Biochemist: The target is the signal recognition particle 19 kDa protein from Methanobrevibacter: MITVWPQYLDKNLSLNEGRKVSKEIAVEEPKLQDIEKALKRLNLPYSTQKERSYPGKWYEKSGRILVESDKPKLELLKEISLKLQEIKQ

The starting design is a 77-residue minibinder: HIITLQELLDLFERVRNKFKEISGMLSRVYDSVKRFFEENDDLSPEERQKIIRSIYDDVKDFYEDEKEFERDKLLNQ

Predicted structure:
């Protein structure tokens, strides 16, 4: 299982704040629902944990998603982020 | 089991030392959490423990989540 935080893909966050993909492929304010849509289109099994907080945003319950994949984690994050860009927020 | 504020802060330091790319963010979170409990010194022991435990559990899980990137380094050999 690979953990995906919305903050990993957020164009408005710096690398120091937790973004893991380049700004060119990141998206603005990604939501759990958007990530779920991307995963469905990629045919990747997932489960969602809505009541979790990323440490940089400990006062918010952004949630996180657990993805079934054997890919390198960064490769998976890039794939999800590119799919999010296709979906158009 | 009761988790003290100091135990939570110590966990932040361990995670910050492990993941240098995000150490600045973790330092700001550390300060934010510390300030929150300083400004909210009227919390009941139950309310205080509930908040501390929630943050502690999230930071522990974050530590494991960030370790998932170490697999990428092995795969890039």

Where does it sit?

Structural biologist: All structures and binding effects here are computed, not measured. The binder's second helix lies against target Glu17, Tyr54, Pro55, Gly56 and Trp58. Its third helix runs from that tryptophan past target Arg52 and Arg64 to a patch containing Tyr8, Lys20, Lys73 and Leu77.

Biochemist: What does the binder mutation Asp58Thr do?

Structural biologist: Asp58, in the third helix, forms a salt bridge with target Arg52 and rests against Ser53, hydrogen-bonding to its backbone. With threonine, predicted affinity is about the same, so the start remains the incumbent, the best design so far. Threonine lies against target Ser53 and Pro55, and binder Asp61 loses its bridge to target Arg64. The new packing may offset the missing polar contacts.

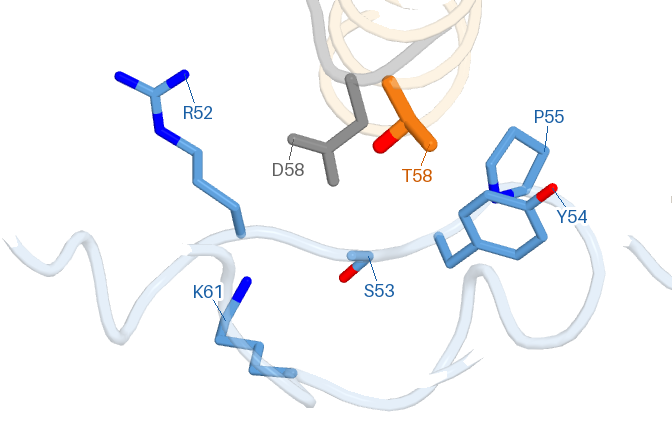
Asp58Thr, with the old side chain gray, the new one orange, and target residues including Arg52, Ser53 and Pro55 blue. Throughout, dashed lines are the polar contacts of just the one model drawn; only those that persist from model to model count as bonds in the text.

Biochemist: And Gly24Glu?

Structural biologist: Gly24, in the second helix, has no lasting contact with the target. The modelled interaction is essentially unchanged, and glycine stays. The glutamate only grazes target Asn16, probably too lightly to matter.

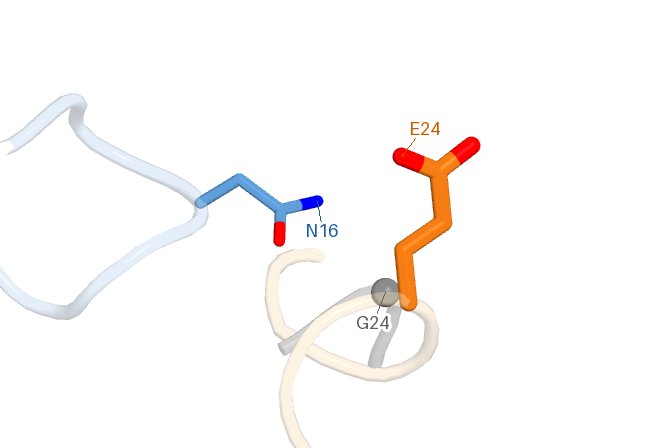
Gly24Glu beside target Asn16.

Biochemist: What about Asp58Arg?

Structural biologist: This reverses the charge facing target Arg52 and Ser53. It is predicted to impair binding and is dropped. The variant has no reliable modelled placement, so repulsion from Arg52 is only a plausible explanation.

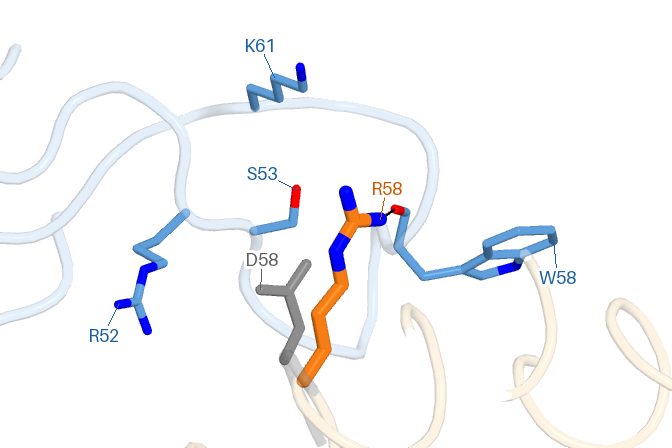
Asp58Arg with target Arg52, Ser53, Trp58 and Lys61.

Biochemist: How does Asp72Glu fare?

Structural biologist: Asp72, late in the third helix, sits against target Pro72 and Lys73 and hydrogen-bonds to the backbone of Lys73 and Leu74. Predicted affinity is higher, and this variant becomes the incumbent. Glutamate keeps those contacts while others shift. Binder Asp57 gains a backbone hydrogen bond to target Arg52. Binder Asp65 trades its bridge to target Arg64 and backbone bond to Lys73 for a Lys73 salt bridge, and binder Glu66 loses its hydrogen bond to target Tyr8. The longer side chain may let the helix settle differently.

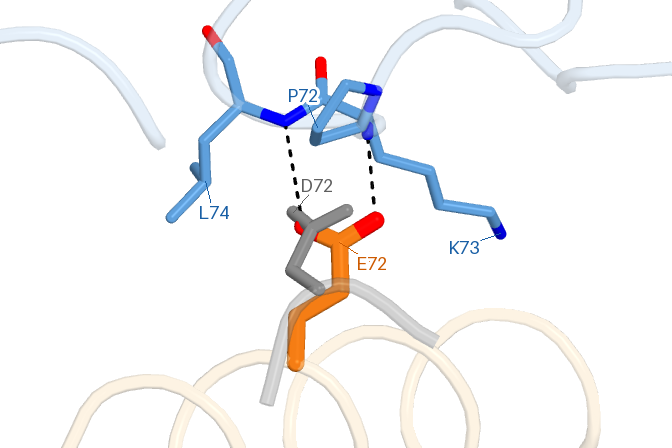
Asp72Glu with target Pro72, Lys73 and Leu74.

Biochemist: What happens with Glu66Ala?

Structural biologist: Glu66, also in the third helix, makes a salt bridge with target Lys20. The variant is a poorer predicted binder and is set aside. Alanine finds no steady partner, and packing is lost elsewhere, including binder Phe69 against target Leu74. A methyl group seems unable to replace a long polar side chain here.

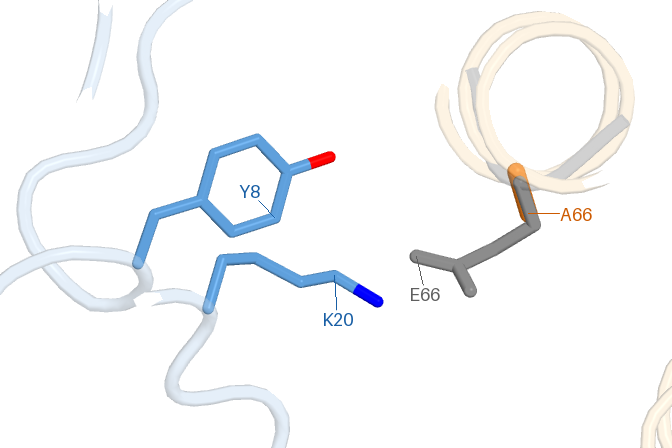
Glu66Ala with target Tyr8 and Lys20.

Biochemist: And Ile22His?

Structural biologist: Ile22, in a binder loop, leans on target Asn16. Predicted affinity holds level, so isoleucine stays. Histidine hydrogen-bonds to target Lys20 and the Asn16 backbone, and binder Glu21 and Met25 also engage Asn16. Such bonds may merely repay the cost of taking polar groups out of water.

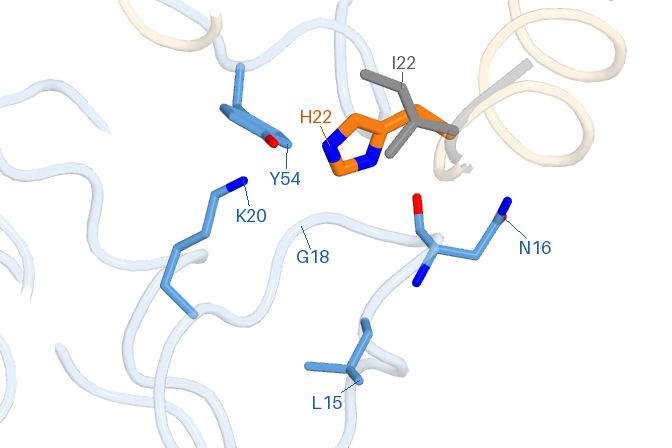
Ile22His amid target residues including Asn16 and Lys20.

Biochemist: What does Ile55Met do?

Structural biologist: Ile55, in the third helix, touches target Trp58. The modelled interaction is about as strong as before, and the incumbent stands. Methionine covers the same ring, suggesting that either hydrophobic side chain serves.

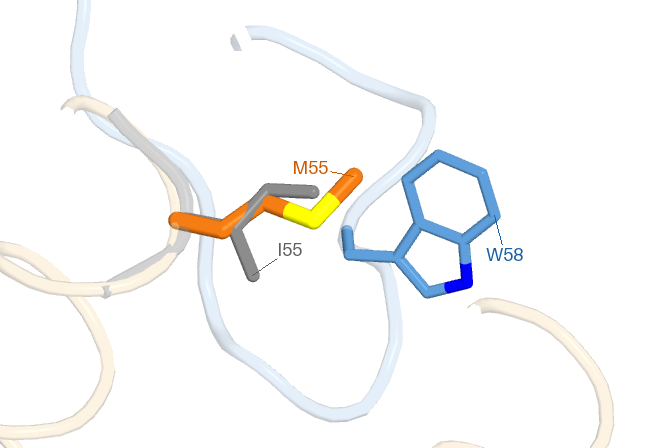
Ile55Met beside target Trp58.

Biochemist: How about Glu66Gln?

Structural biologist: This swaps the acid paired with target Lys20 for a neutral amide of similar length. Predicted affinity is much higher, and the mutation joins Asp72Glu in the incumbent. Glutamine hydrogen-bonds to target Tyr8 and Lys20, although some contacts disappear, including binder Glu72's bond to the target Leu74 backbone. An amide both donates and accepts hydrogen bonds and is easier to bury than a carboxylate, which may suit this spot.

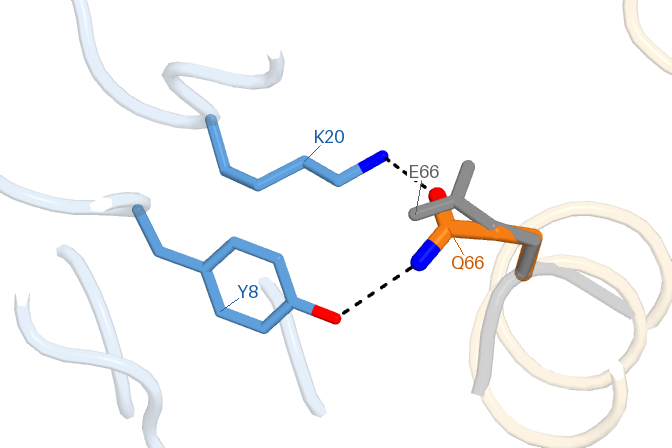
Glu66Gln with target Tyr8 and Lys20.

Biochemist: And Asp58Asn?

Structural biologist: Here the amide replaces the acid that engages target Arg52 and Ser53. The modelled interaction gets much weaker, so aspartate stays. Asparagine keeps the Ser53 backbone bond but loses the salt bridge and packing, while binder Ser54 lets go of target Lys61. Since the shape hardly changes, the missing charge is a likely cause, with no new packing like threonine's to compensate.

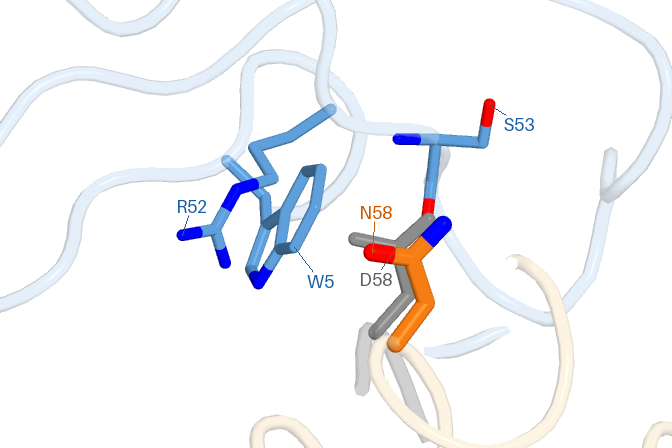
Asp58Asn with target Trp5, Arg52 and Ser53.

Biochemist: What about Asp61Asn?

Structural biologist: Asp61, a helical turn further along, forms salt bridges with target Arg52 and Arg64 and lies against the latter. Predicted affinity is lower, and the mutation is not kept. Asparagine just brushes Arg64, and binder Ser54 exchanges its bond to target Lys61 for a backbone bond to Arg52. These arginines appear to favor a negative partner.

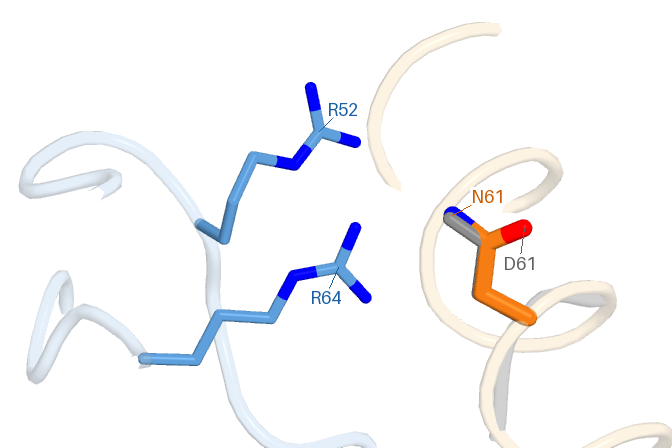
Asp61Asn with target Arg52 and Arg64.

Biochemist: How does Asp58Trp fare?

Structural biologist: A large aromatic ring replaces the aspartate contacting target Arg52 and Ser53. This variant is a far poorer predicted binder and is discarded. No dependable arrangement of the complex emerges, so crowding combined with lost charge is only a guess.

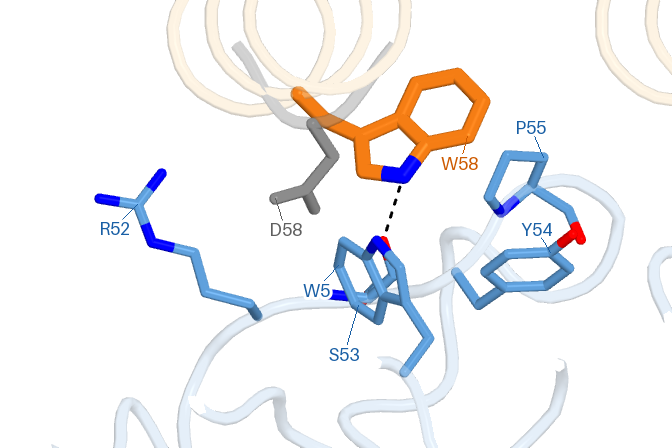
Asp58Trp amid target residues including Arg52, Ser53 and Pro55.

Biochemist: And Asp58Ser?

Structural biologist: The same partner of target Arg52 and Ser53 becomes a small alcohol. That is predicted to impair binding severely, leaving the incumbent in place. The docking is too uncertain to read contacts from. Serine lacks both aspartate's charge and threonine's methyl group, which may matter, but the threonine result comes from the starting design, so the comparison is imperfect.

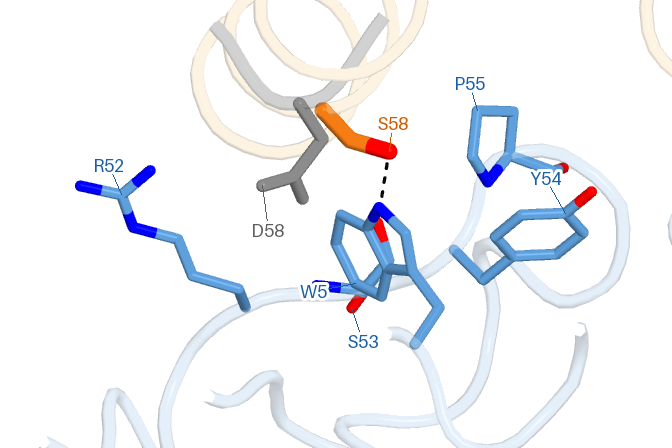
Asp58Ser amid target residues including Arg52, Ser53 and Pro55.

Biochemist: What does Leu74Ala do?

Structural biologist: The binder's own Leu74, near the end of the third helix, has no regular target partner. Predicted affinity hardly moves, and leucine is retained. Alanine has no partner either, so the position probably contributes little to the interface.

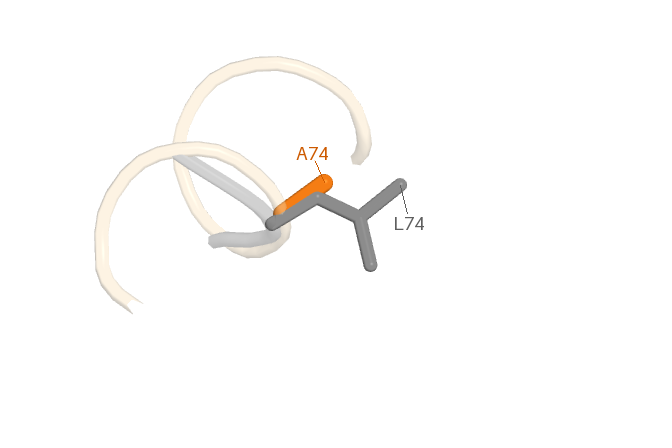
Leu74Ala, with no target residue close enough to draw.

Biochemist: What about Asp58Met?

Structural biologist: A flexible hydrophobic chain replaces the acid at target Arg52 and Ser53. Predicted affinity is far lower, so aspartate remains. Methionine lies against target Ser53, Pro55 and Trp58, but aspartate's polar contacts vanish. Among other shifts, binder Val59 loses touch with target Pro55, and binder Ser54 with target Lys61. Unlike compact threonine, methionine may gain its packing at its neighbors' expense.

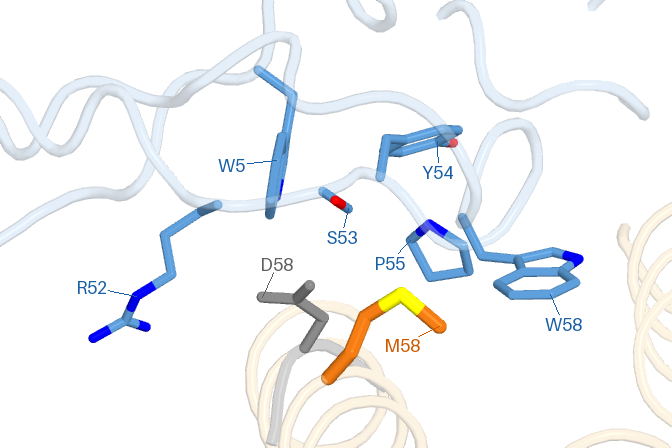
Asp58Met amid target residues including Arg52, Ser53, Pro55 and Trp58.

Biochemist: How about Phe69Val?

Structural biologist: Phe69, in the third helix, nestles among target Tyr8, Lys20, Lys73 and Leu77. The modelled interaction gets far weaker, and the variant is dropped. Valine reaches only the lysines, and binder Gln66 loses its hydrogen bond to target Tyr8, though binder Glu72 gains contact with target Leu74. Valine is probably too short to fill the space.

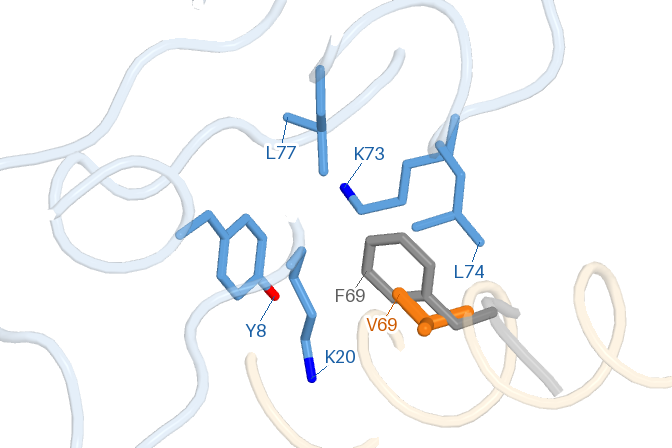
Phe69Val with target Tyr8, Lys20, Lys73, Leu74 and Leu77.

Biochemist: And Phe69Trp?

Structural biologist: This enlarges the ring held by target Tyr8, Leu77 and those lysines. The result is a much poorer predicted binder, so phenylalanine stays. Tryptophan touches target Lys20, Lys73, Leu74 and Leu77 but misses Tyr8, which again loses its bond to binder Gln66. Both replacements give up the tyrosine, suggesting that fit against it matters more than bulk.

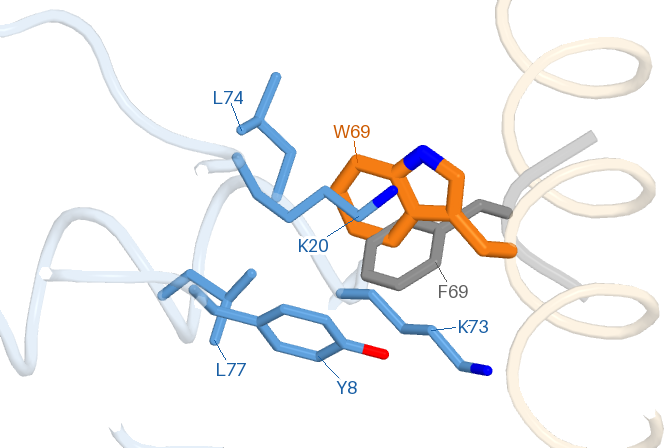
Phe69Trp with target Tyr8, Lys20, Lys73, Leu74 and Leu77.

Biochemist: What happens with Phe12Ile?

Structural biologist: Phe12, in the first helix, makes no persistent target contact. The mutation is predicted to improve binding and enters the incumbent. Isoleucine also stays off the target. Binder Ser32 now packs against target Trp58, while binder Val29 loses contact with target Pro55 and Trp58. The helices may repack, but the contacts do not explain the gain.

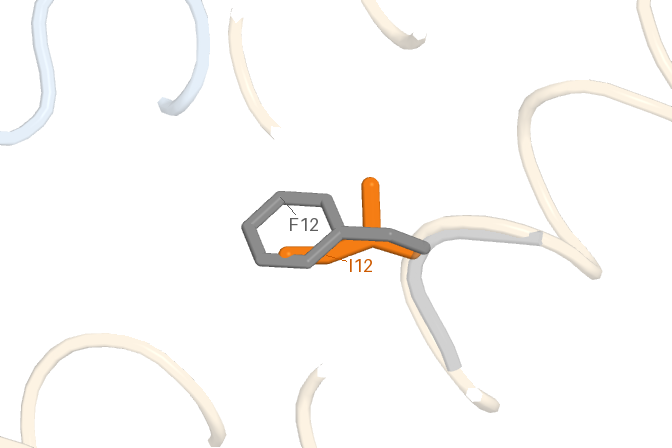
Phe12Ile, with no target residue close enough to draw.

Biochemist: How does Glu68Tyr fare?

Structural biologist: Glu68, in the third helix, lies along target Lys73 and forms a salt bridge with it. Predicted affinity is lower, and glutamate is kept. Tyrosine preserves the packing without the charge pairing, the likely cost, even though binder Glu72 regains its bond to the target Leu74 backbone.

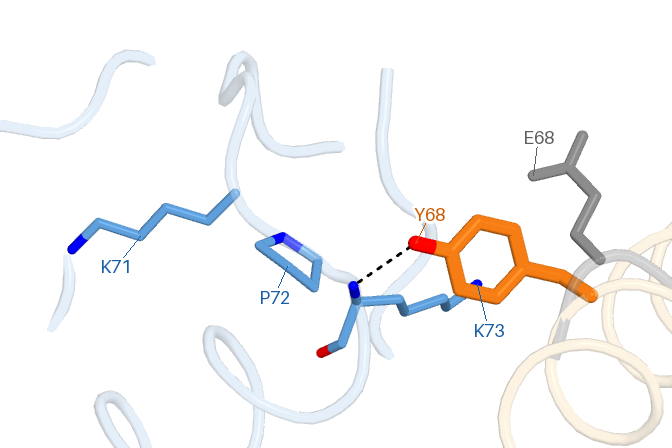
Glu68Tyr with target Lys71, Pro72 and Lys73.

Biochemist: And Gln66Glu?

Structural biologist: This restores the acid where glutamine hydrogen-bonds to target Tyr8 and Lys20. The modelled interaction gets weaker, so glutamine stays. The Lys20 salt bridge returns, but the Tyr8 bond goes, as does binder Glu68's bridge to target Lys73. That supports the inference that an amide fits here better.

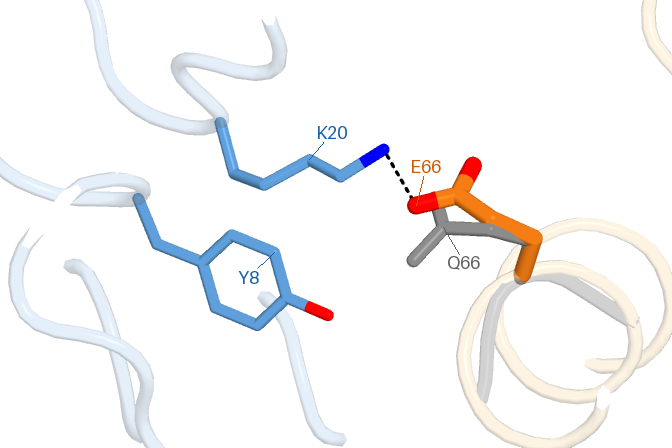
Gln66Glu with target Tyr8 and Lys20.

Biochemist: Which design is best overall?

Structural biologist: The incumbent carrying Phe12Ile, Glu66Gln and Asp72Glu is a far better predicted binder than the start, with a confidently modelled interface. Its sequence is: HIITLQELLDLIERVRNKFKEISGMLSRVYDSVKRFFEENDDLSPEERQKIIRSIYDDVKDFYEDQKEFEREKLLNQ

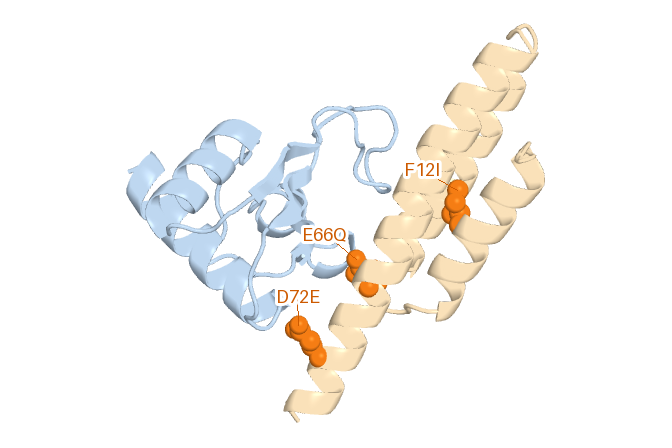
The whole final complex, with the target pale blue, the binder pale orange and side chains that differ from the start as orange spheres.

Biochemist: So what does this target want from a binder?

Structural biologist: The predictions favor a helix that presents acids to the target's basic residues: binder Asp58 to Arg52, binder Asp61 to Arg52 and Arg64, and binder Glu68 to Lys73. Around target Tyr8 and Lys20, they prefer a neutral amide at binder position 66 and a phenyl ring at 69. Glutamate is favored over aspartate at binder position 72, against the target backbone, and isoleucine over phenylalanine at 12, outside the interface.

Hydrophobic binder residues, including Met25, Val33, Phe36, Ile55 and Phe62, cover the target loop from Tyr54 to Trp58. Of these, only position 55 is varied, and it accepts methionine.

The predictions argue against removing the charge at binder position 61 or 68, putting alanine or glutamate at 66, or using valine or tryptophan at 69. They also disfavor replacing Asp58, where only threonine, in the starting design, is tolerated. Extra polar contacts near target Asn16 bring no clear predicted benefit.